Antibody Fv substitutions against a Ruegeria YtkA-like domain

An arginine in a short loop, followed directly by a second arginine, marks this site on a YtkA-like domain-containing protein from Ruegeria. The neighbouring strands carry several acidic residues, another arginine and a histidine. All structures here are predictions, and the binding outcomes are computed from them, not measured.

Target: MDSQTPNAPEVYVDVREIPLAQPFSILISVCTEATVHEVRVDAIMPAHQHGLNYLPEVSALDEGMFRVDDLLFHMPGQWKLQADVDFSRRSVSYTSEITLK

Starting Fv: VH: EVQLQESGPSLVKPSQTLSLTCSVTGDSVSSHSWSWIRKFPGNKLEYMGYITSGGSTEYHPSLKSRISITRDTSKNQHYLQLSSVTTEDTATYYCANRGLKYWGEGTLVTVSA VL: DIVLTQSPATLSVTPGDSVSLSCRASQSVAISLHWYQQKSHESPRLLIKYVTQSLSGIPSRFSGSGSGTDFTLSINSVETEDFGMYFCQQRYDFPFTFGGGTKLEIK

Predicted complex (target, then binder):
């Protein structure tokens, strides 16, 4: 995932095949020695200026790993996945573009 | 939908401890980080601090000696305590999540003799 | 502490006008710059996070731009419900800080 914050930790997302209009899950990895306090996930369709109809559920797993459940992309097209990552002294936003066929 | 509501006394005497409760519905207090913010007369906002899902806290340096943010997961509430208050602590106090998307209604606390 | 300076302090406009509100940081906050609206007797409402990311349900007439130290909130064709206070906030370095606000009022 991409960030415009200087020296931000790398964040990876594991996205398999995404079903149209059905709930799915992803994994997010925050590659850092620092404590990650929270990850909040959202998604939007830039061409339609609207996002998720339902809040996804984010669960902390092991060190820097998070599972995101109940994601639902209701339309095919270009989606922008957003992850806001909270550290003790700052918050960093990450984005990734996803095309749903 | 996540909803937050502040409660506590609206009038506090100088040198006493200001104590406020934030009641959370629609999500678990233990799953997120939570913030307190205050707005002074004259529209100046101050971010006071936060408590994490794990119970760790971070406080504004100017408040560090007087502030305590705590939580009770069984009541789904988090709390602000500000000791040794003066008239300069008169403000509207808000609770919010760490991302500042969800805010309580705010409660005006006046510190007066 | 990072100081955010908002200008103008007051902006008097007629509904239908397009306006720009400025926020300038005393040092770089990268893109960790967020915009809030507060109407009379209401709590602050997060409009835009990370300069350009609009929250769900925010009208498309609101947009943000900038990076580093200079940021702008734009309102294209102001509506009567838009009048109120607008605050910027940085969450790049603790303590997190707010700007002094811009009051958007009817002319």

Numbering runs sequentially along each chain. Antibody residues are marked VH or VL, and each mutant is built on and compared with the incumbent, the best design so far.

Mutant 1. VH Y102G + VL D93L is predicted to bind far more weakly. In the incumbent, VL D93 in CDR-L3 forms a salt bridge with target R89, and VH Y102 in CDR-H3 only grazes target L55. Leucine cannot pair with a charge, and glycine may loosen CDR-H3. The mutant has no reliable pose, and either substitution could be responsible.

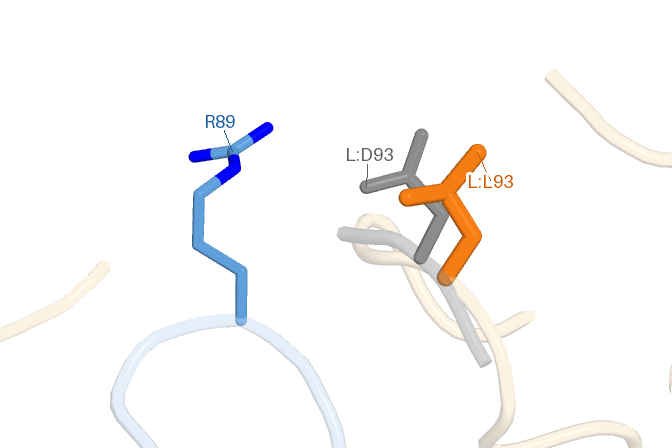
VL D93L beside target R89, with the old side chain in gray, the new one in orange and the target in blue. Dashes in these pictures mark polar contacts in a single prediction; the text goes by what most predictions agree on, which may be fewer bonds.

Mutant 2. With VL A30H + VL Y50I, predicted binding is much weaker. The CDR-L2 tyrosine lies against target D84, S91, V92 and S93, a strand surface that branched isoleucine would probably cover less well. VL A30 in CDR-L1 just reaches target Q4, T5 and P6. The mutant cannot be placed with confidence, and the two effects are not separated.

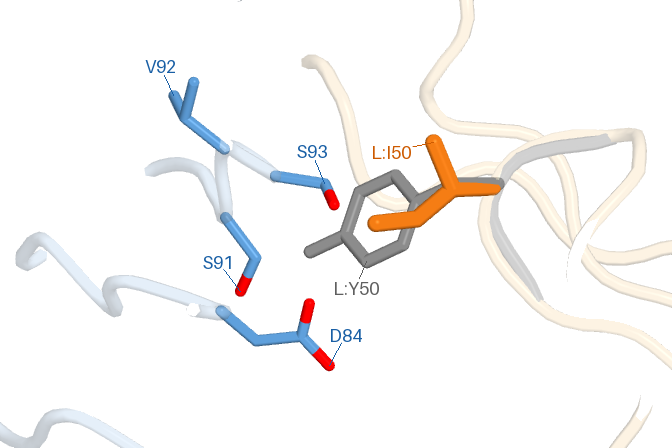
VL Y50I overlaid on the incumbent's pose, with target D84, S91, V92 and S93.

Mutant 3. VL S32I alone is predicted to bind far more weakly. This CDR-L1 serine makes only slight contact with target S91, yet the complex becomes uncertain without it. There may be too little room here for a branched, nonpolar side chain.

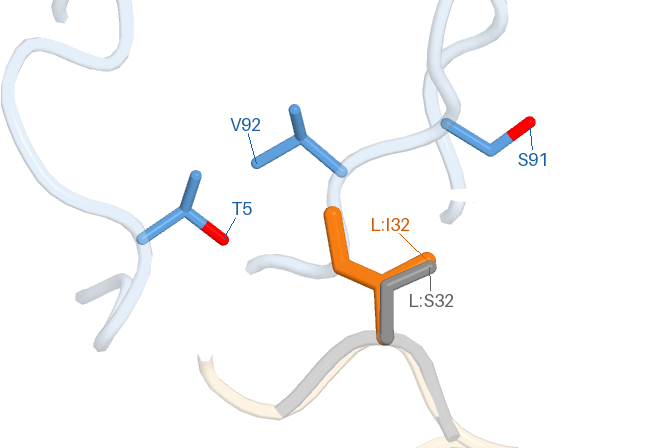
VL S32I overlaid on the incumbent's pose, near target T5, S91 and V92.

Mutant 4. VH G99Y + VL K49Y is also expected to bind much more weakly. VL K49, a framework residue, rests against target D84 in a salt bridge that tyrosine cannot make. VH G99 in CDR-H3 skims target R40, where a ring may not fit. With no dependable model, both explanations remain open.

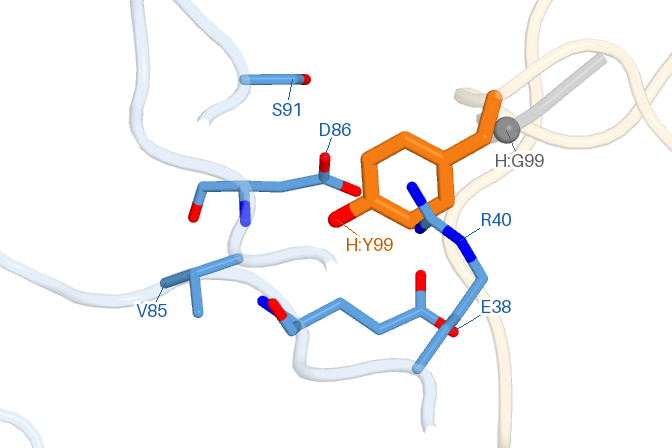
VH G99Y overlaid on the incumbent's pose, among target E38, R40, V85, D86 and S91.

Mutant 5. For VH Y102L + VL Y92W, the prediction is far weaker binding. VL Y92 in CDR-L3 lies against target T5 and R90 and hydrogen-bonds to R90 through its backbone. Tryptophan could crowd that spot, or the loss of VH Y102 could matter more than its faint contact with target L55 suggests. No trustworthy pose emerges to decide.

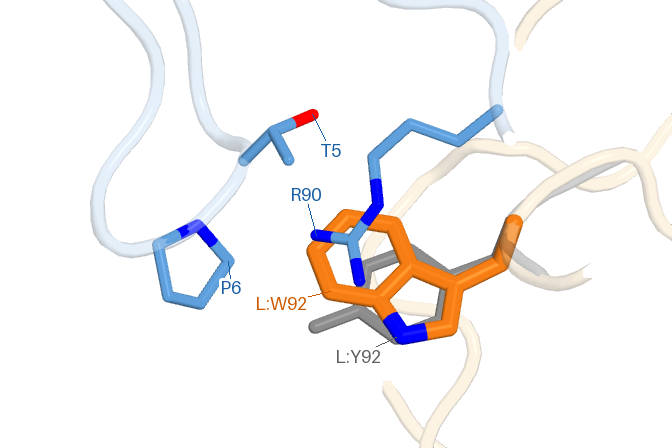
VL Y92W overlaid on the incumbent's pose, with target T5, P6 and R90.

Mutant 6. VL S32A + VL D93E is predicted to bind much more weakly. Both substitutions are mild: alanine drops a hydroxyl near target S91, and glutamate keeps the charge that pairs with target R89 while reaching farther. The pose nevertheless becomes unreliable, which the old contacts do not readily explain.

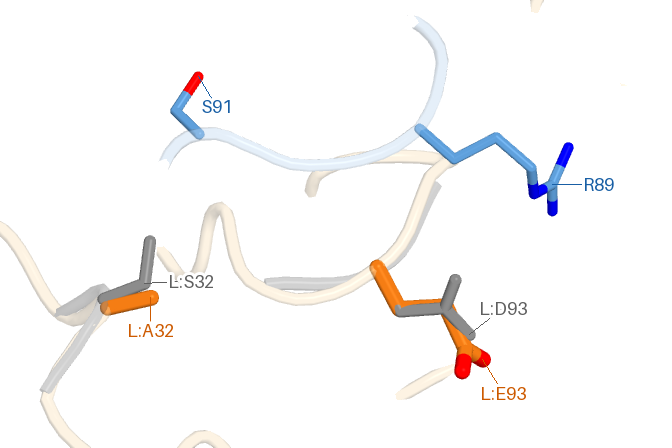
VL D93E and VL S32A overlaid on the incumbent's pose, beside target R89 and S91.

Mutant 7. VL A30Y makes modelled binding far weaker. The alanine brushes target Q4, T5 and P6, and with tyrosine the Fv finds no convincing placement. A ring may crowd the target's N-terminal segment, which would also fit the histidine in mutant 2.

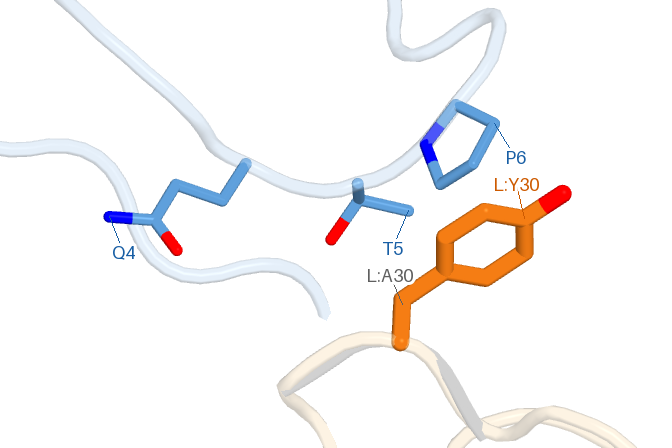
VL A30Y overlaid on the incumbent's pose, facing target Q4, T5 and P6.

Mutant 8. VL F96L is predicted to bind far more weakly. The CDR-L3 phenylalanine sits against target R89 and R90, and the leucine mutant yields no secure pose. Flat aromatic rings suit arginine side chains, so hydrophobicity without the ring's shape is probably not enough.

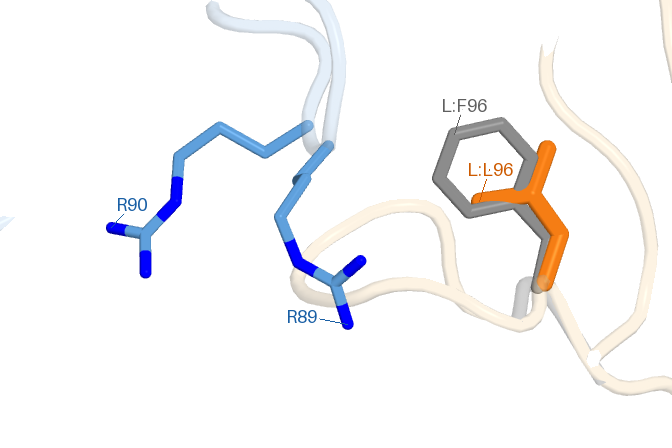
VL F96L overlaid on the incumbent's pose, with target R89 and R90.

Mutant 9. VL R91N is predicted to bind more weakly. The CDR-L3 arginine sits near the like charge of target R40 but makes a backbone-to-backbone hydrogen bond with target S91. Asparagine removes both features and only skims target R89, R90 and S91. VH Y50 loses its packing against target H37 and S88, as does VL F94 against R89. New hydrogen bonds from VH S53 and VH R98, and a salt bridge from VH R98 to target D86, apparently do not compensate.

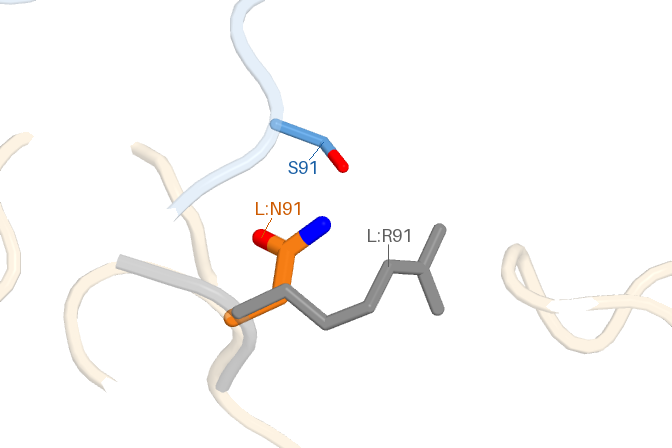
VL R91N next to target S91.

Mutant 10. VH E58H leaves predicted binding about the same. The CDR-H2 glutamate lightly touches target S88 and R89, whereas the histidine meets target Q49 in a different pose. Because the Fv has moved, this says little about histidine in the original arrangement. The incumbent stays.

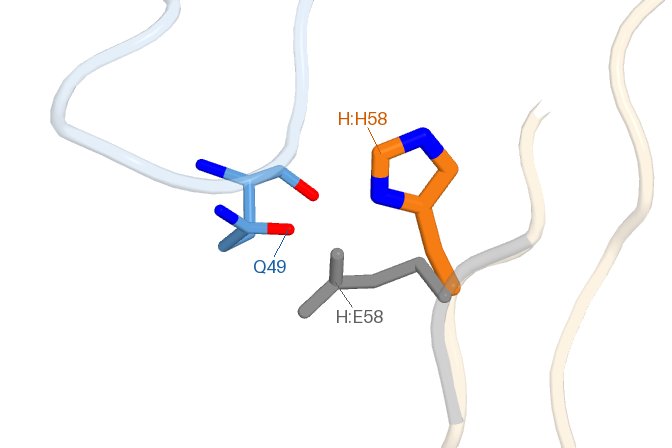
VH E58H near target Q49, with the incumbent overlaid on the mutant's pose.

Mutant 11. VL F94W + VL F96Y is expected to bind far more weakly. VL F94 lies along target R89 and hydrogen-bonds to it through its backbone, while VL F96 contacts both R89 and R90. Both replacements are aromatic but larger and more polar, and the complex is no longer modelled with confidence. The fit around this loop may be tight, though neither substitution is isolated.

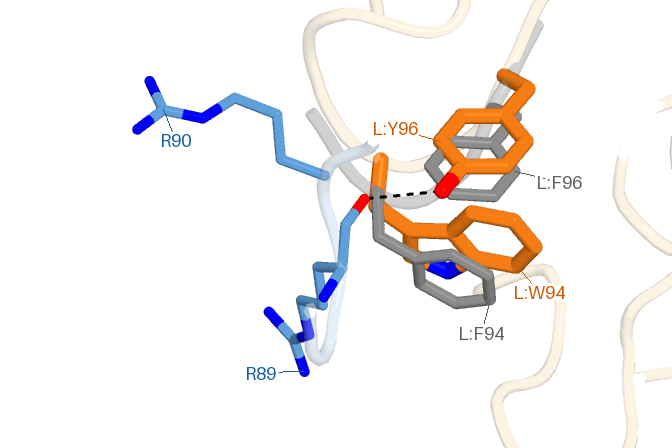
VL F96Y and VL F94W with target R89 and R90.

Mutant 12. VL Y92F is predicted to bind about as tightly as the incumbent, which is retained. Phenylalanine keeps the packing and backbone hydrogen bond with target R90 but gives up the packing against T5. VL R91 is also no longer close to target R40. The hydroxyl appears dispensable.

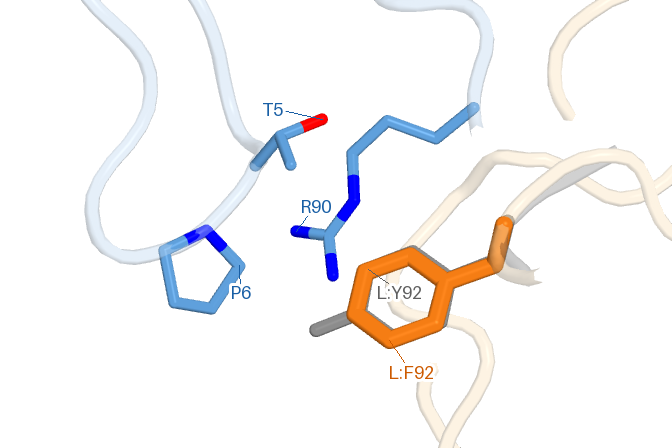
VL Y92F beside target T5, P6 and R90.

Mutant 13. With VL S32I + VL D93N, computed binding is much weaker. Asparagine removes the charge facing target R89, and no credible pose results. However, the isoleucine near target S91 has this effect alone in mutant 3, so the asparagine cannot be judged.

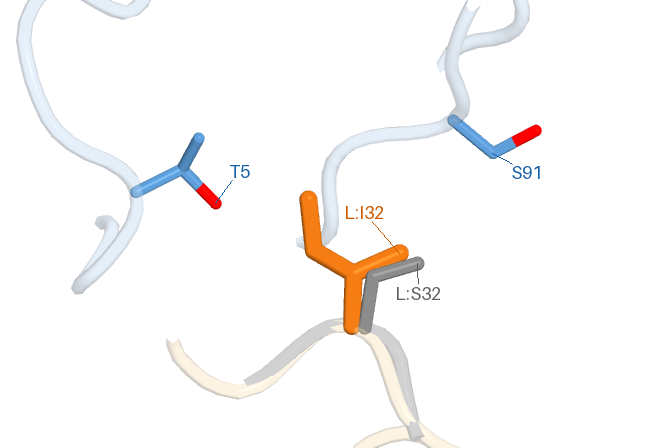
VL S32I overlaid on the incumbent's pose, near target T5 and S91.

Mutant 14. VL R91K is predicted to bind more tightly and becomes the incumbent. Lysine keeps the backbone hydrogen bond with target S91 and adds packing against that residue, although its charge is still near target R40. Taken with mutant 9, this suggests that a long, slender side chain seats the loop well, and that removing the like charge is not enough to help.

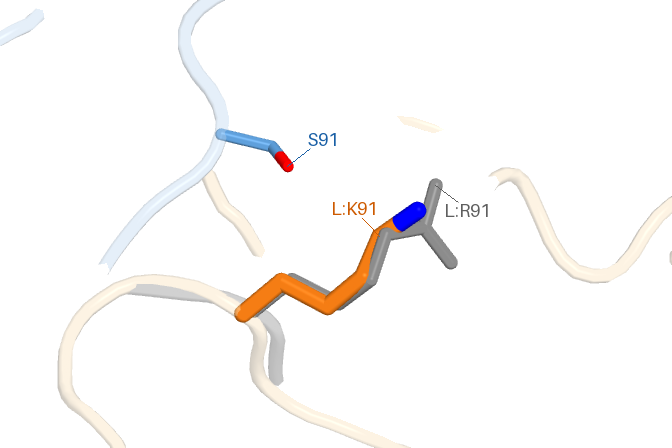
VL R91K next to target S91.

Mutant 15. VH S31R + VL Y92N, added to VL R91K, is predicted to bind more tightly still and is carried forward. In CDR-H1, the serine only grazes target E38, whereas the arginine reaches target E57 in a salt bridge. VL N92 gives up the tyrosine's packing and backbone hydrogen bond, keeping only faint contact with target T5, R89 and R90. The bridge from VL D93 to R89 also disappears. The new charge pair is a plausible source of the gain, but neither substitution is tested alone.

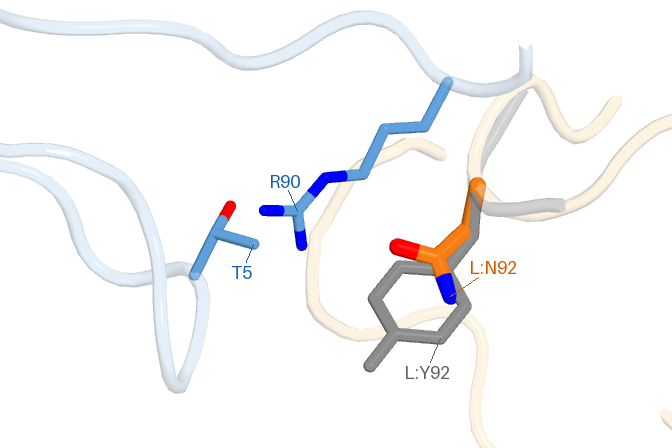
VL Y92N beside target T5 and R90.

Mutant 16. VH S33H + VL Y50W is predicted to bind far more weakly. Tryptophan covers the same strand surface as the tyrosine and adds a hydrogen bond to target D84. In CDR-H1, histidine trades the serine's backbone hydrogen bond with target E38 for one to the backbone of H37, and presses against both. VH R98, VL Q53 and VL N92 gain hydrogen bonds, but VH R31 loses its bridge to target E57 and VH H32 loses its hold on E38. Displacement of CDR-H1 may outweigh the additions, though either substitution could cause it.

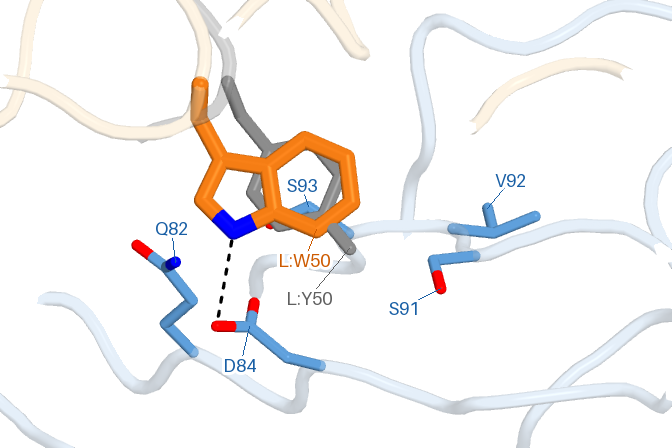
VL Y50W with target Q82, D84, S91, V92 and S93.

The best design is mutant 15, carrying VH S31R + VL R91K + VL Y92N. It is predicted to bind far more tightly than the starting Fv, with moderate confidence in the modelled interface.

Final Fv: VH: EVQLQESGPSLVKPSQTLSLTCSVTGDSVSRHSWSWIRKFPGNKLEYMGYITSGGSTEYHPSLKSRISITRDTSKNQHYLQLSSVTTEDTATYYCANRGLKYWGEGTLVTVSA VL: DIVLTQSPATLSVTPGDSVSLSCRASQSVAISLHWYQQKSHESPRLLIKYVTQSLSGIPSRFSGSGSGTDFTLSINSVETEDFGMYFCQQKNDFPFTFGGGTKLEIK

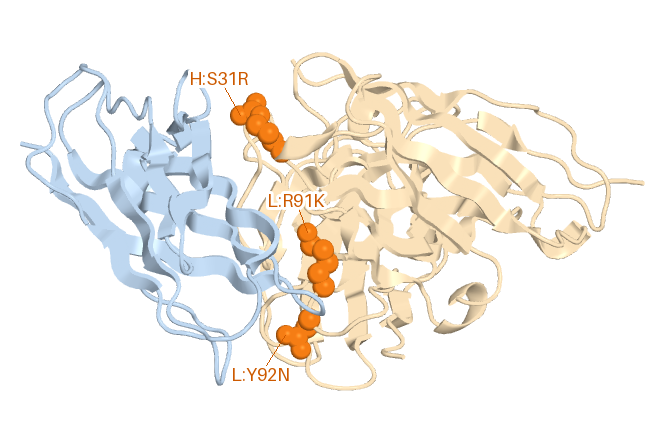
The final complex, with the target in pale blue, the Fv in pale orange and the substituted side chains as orange spheres.

The predictions favor a binder that holds the target's R89–R90 loop with aromatic rings, here VL F94 and VL F96, and meets the backbone of target S91 with a lysine at VL 91. In the final model, target R89 pairs with VH E58 instead of VL D93, and VL 92 needs no ring in that setting. On the strands, the favored design offers positive charges to target E57 and D84 from VH R31 and VL K49, and lays VL Y50 across target D84 and S91–S93. VH H32 and VH S33 hydrogen-bond to target E38, VH Y50 and VH T52 cover H37, and VH R98 meets D86 and the backbone of F87.

The clearest substitutions to avoid, by prediction, are tyrosine at VL 30, isoleucine at VL 32, leucine at VL 96 and asparagine at VL 91. Changes at VH 33, 99 and 102 and VL 49, 50, 93 and 94 fare poorly only in pairs, so they call for caution without being ruled out. Light contact with this target does not imply room for a larger side chain.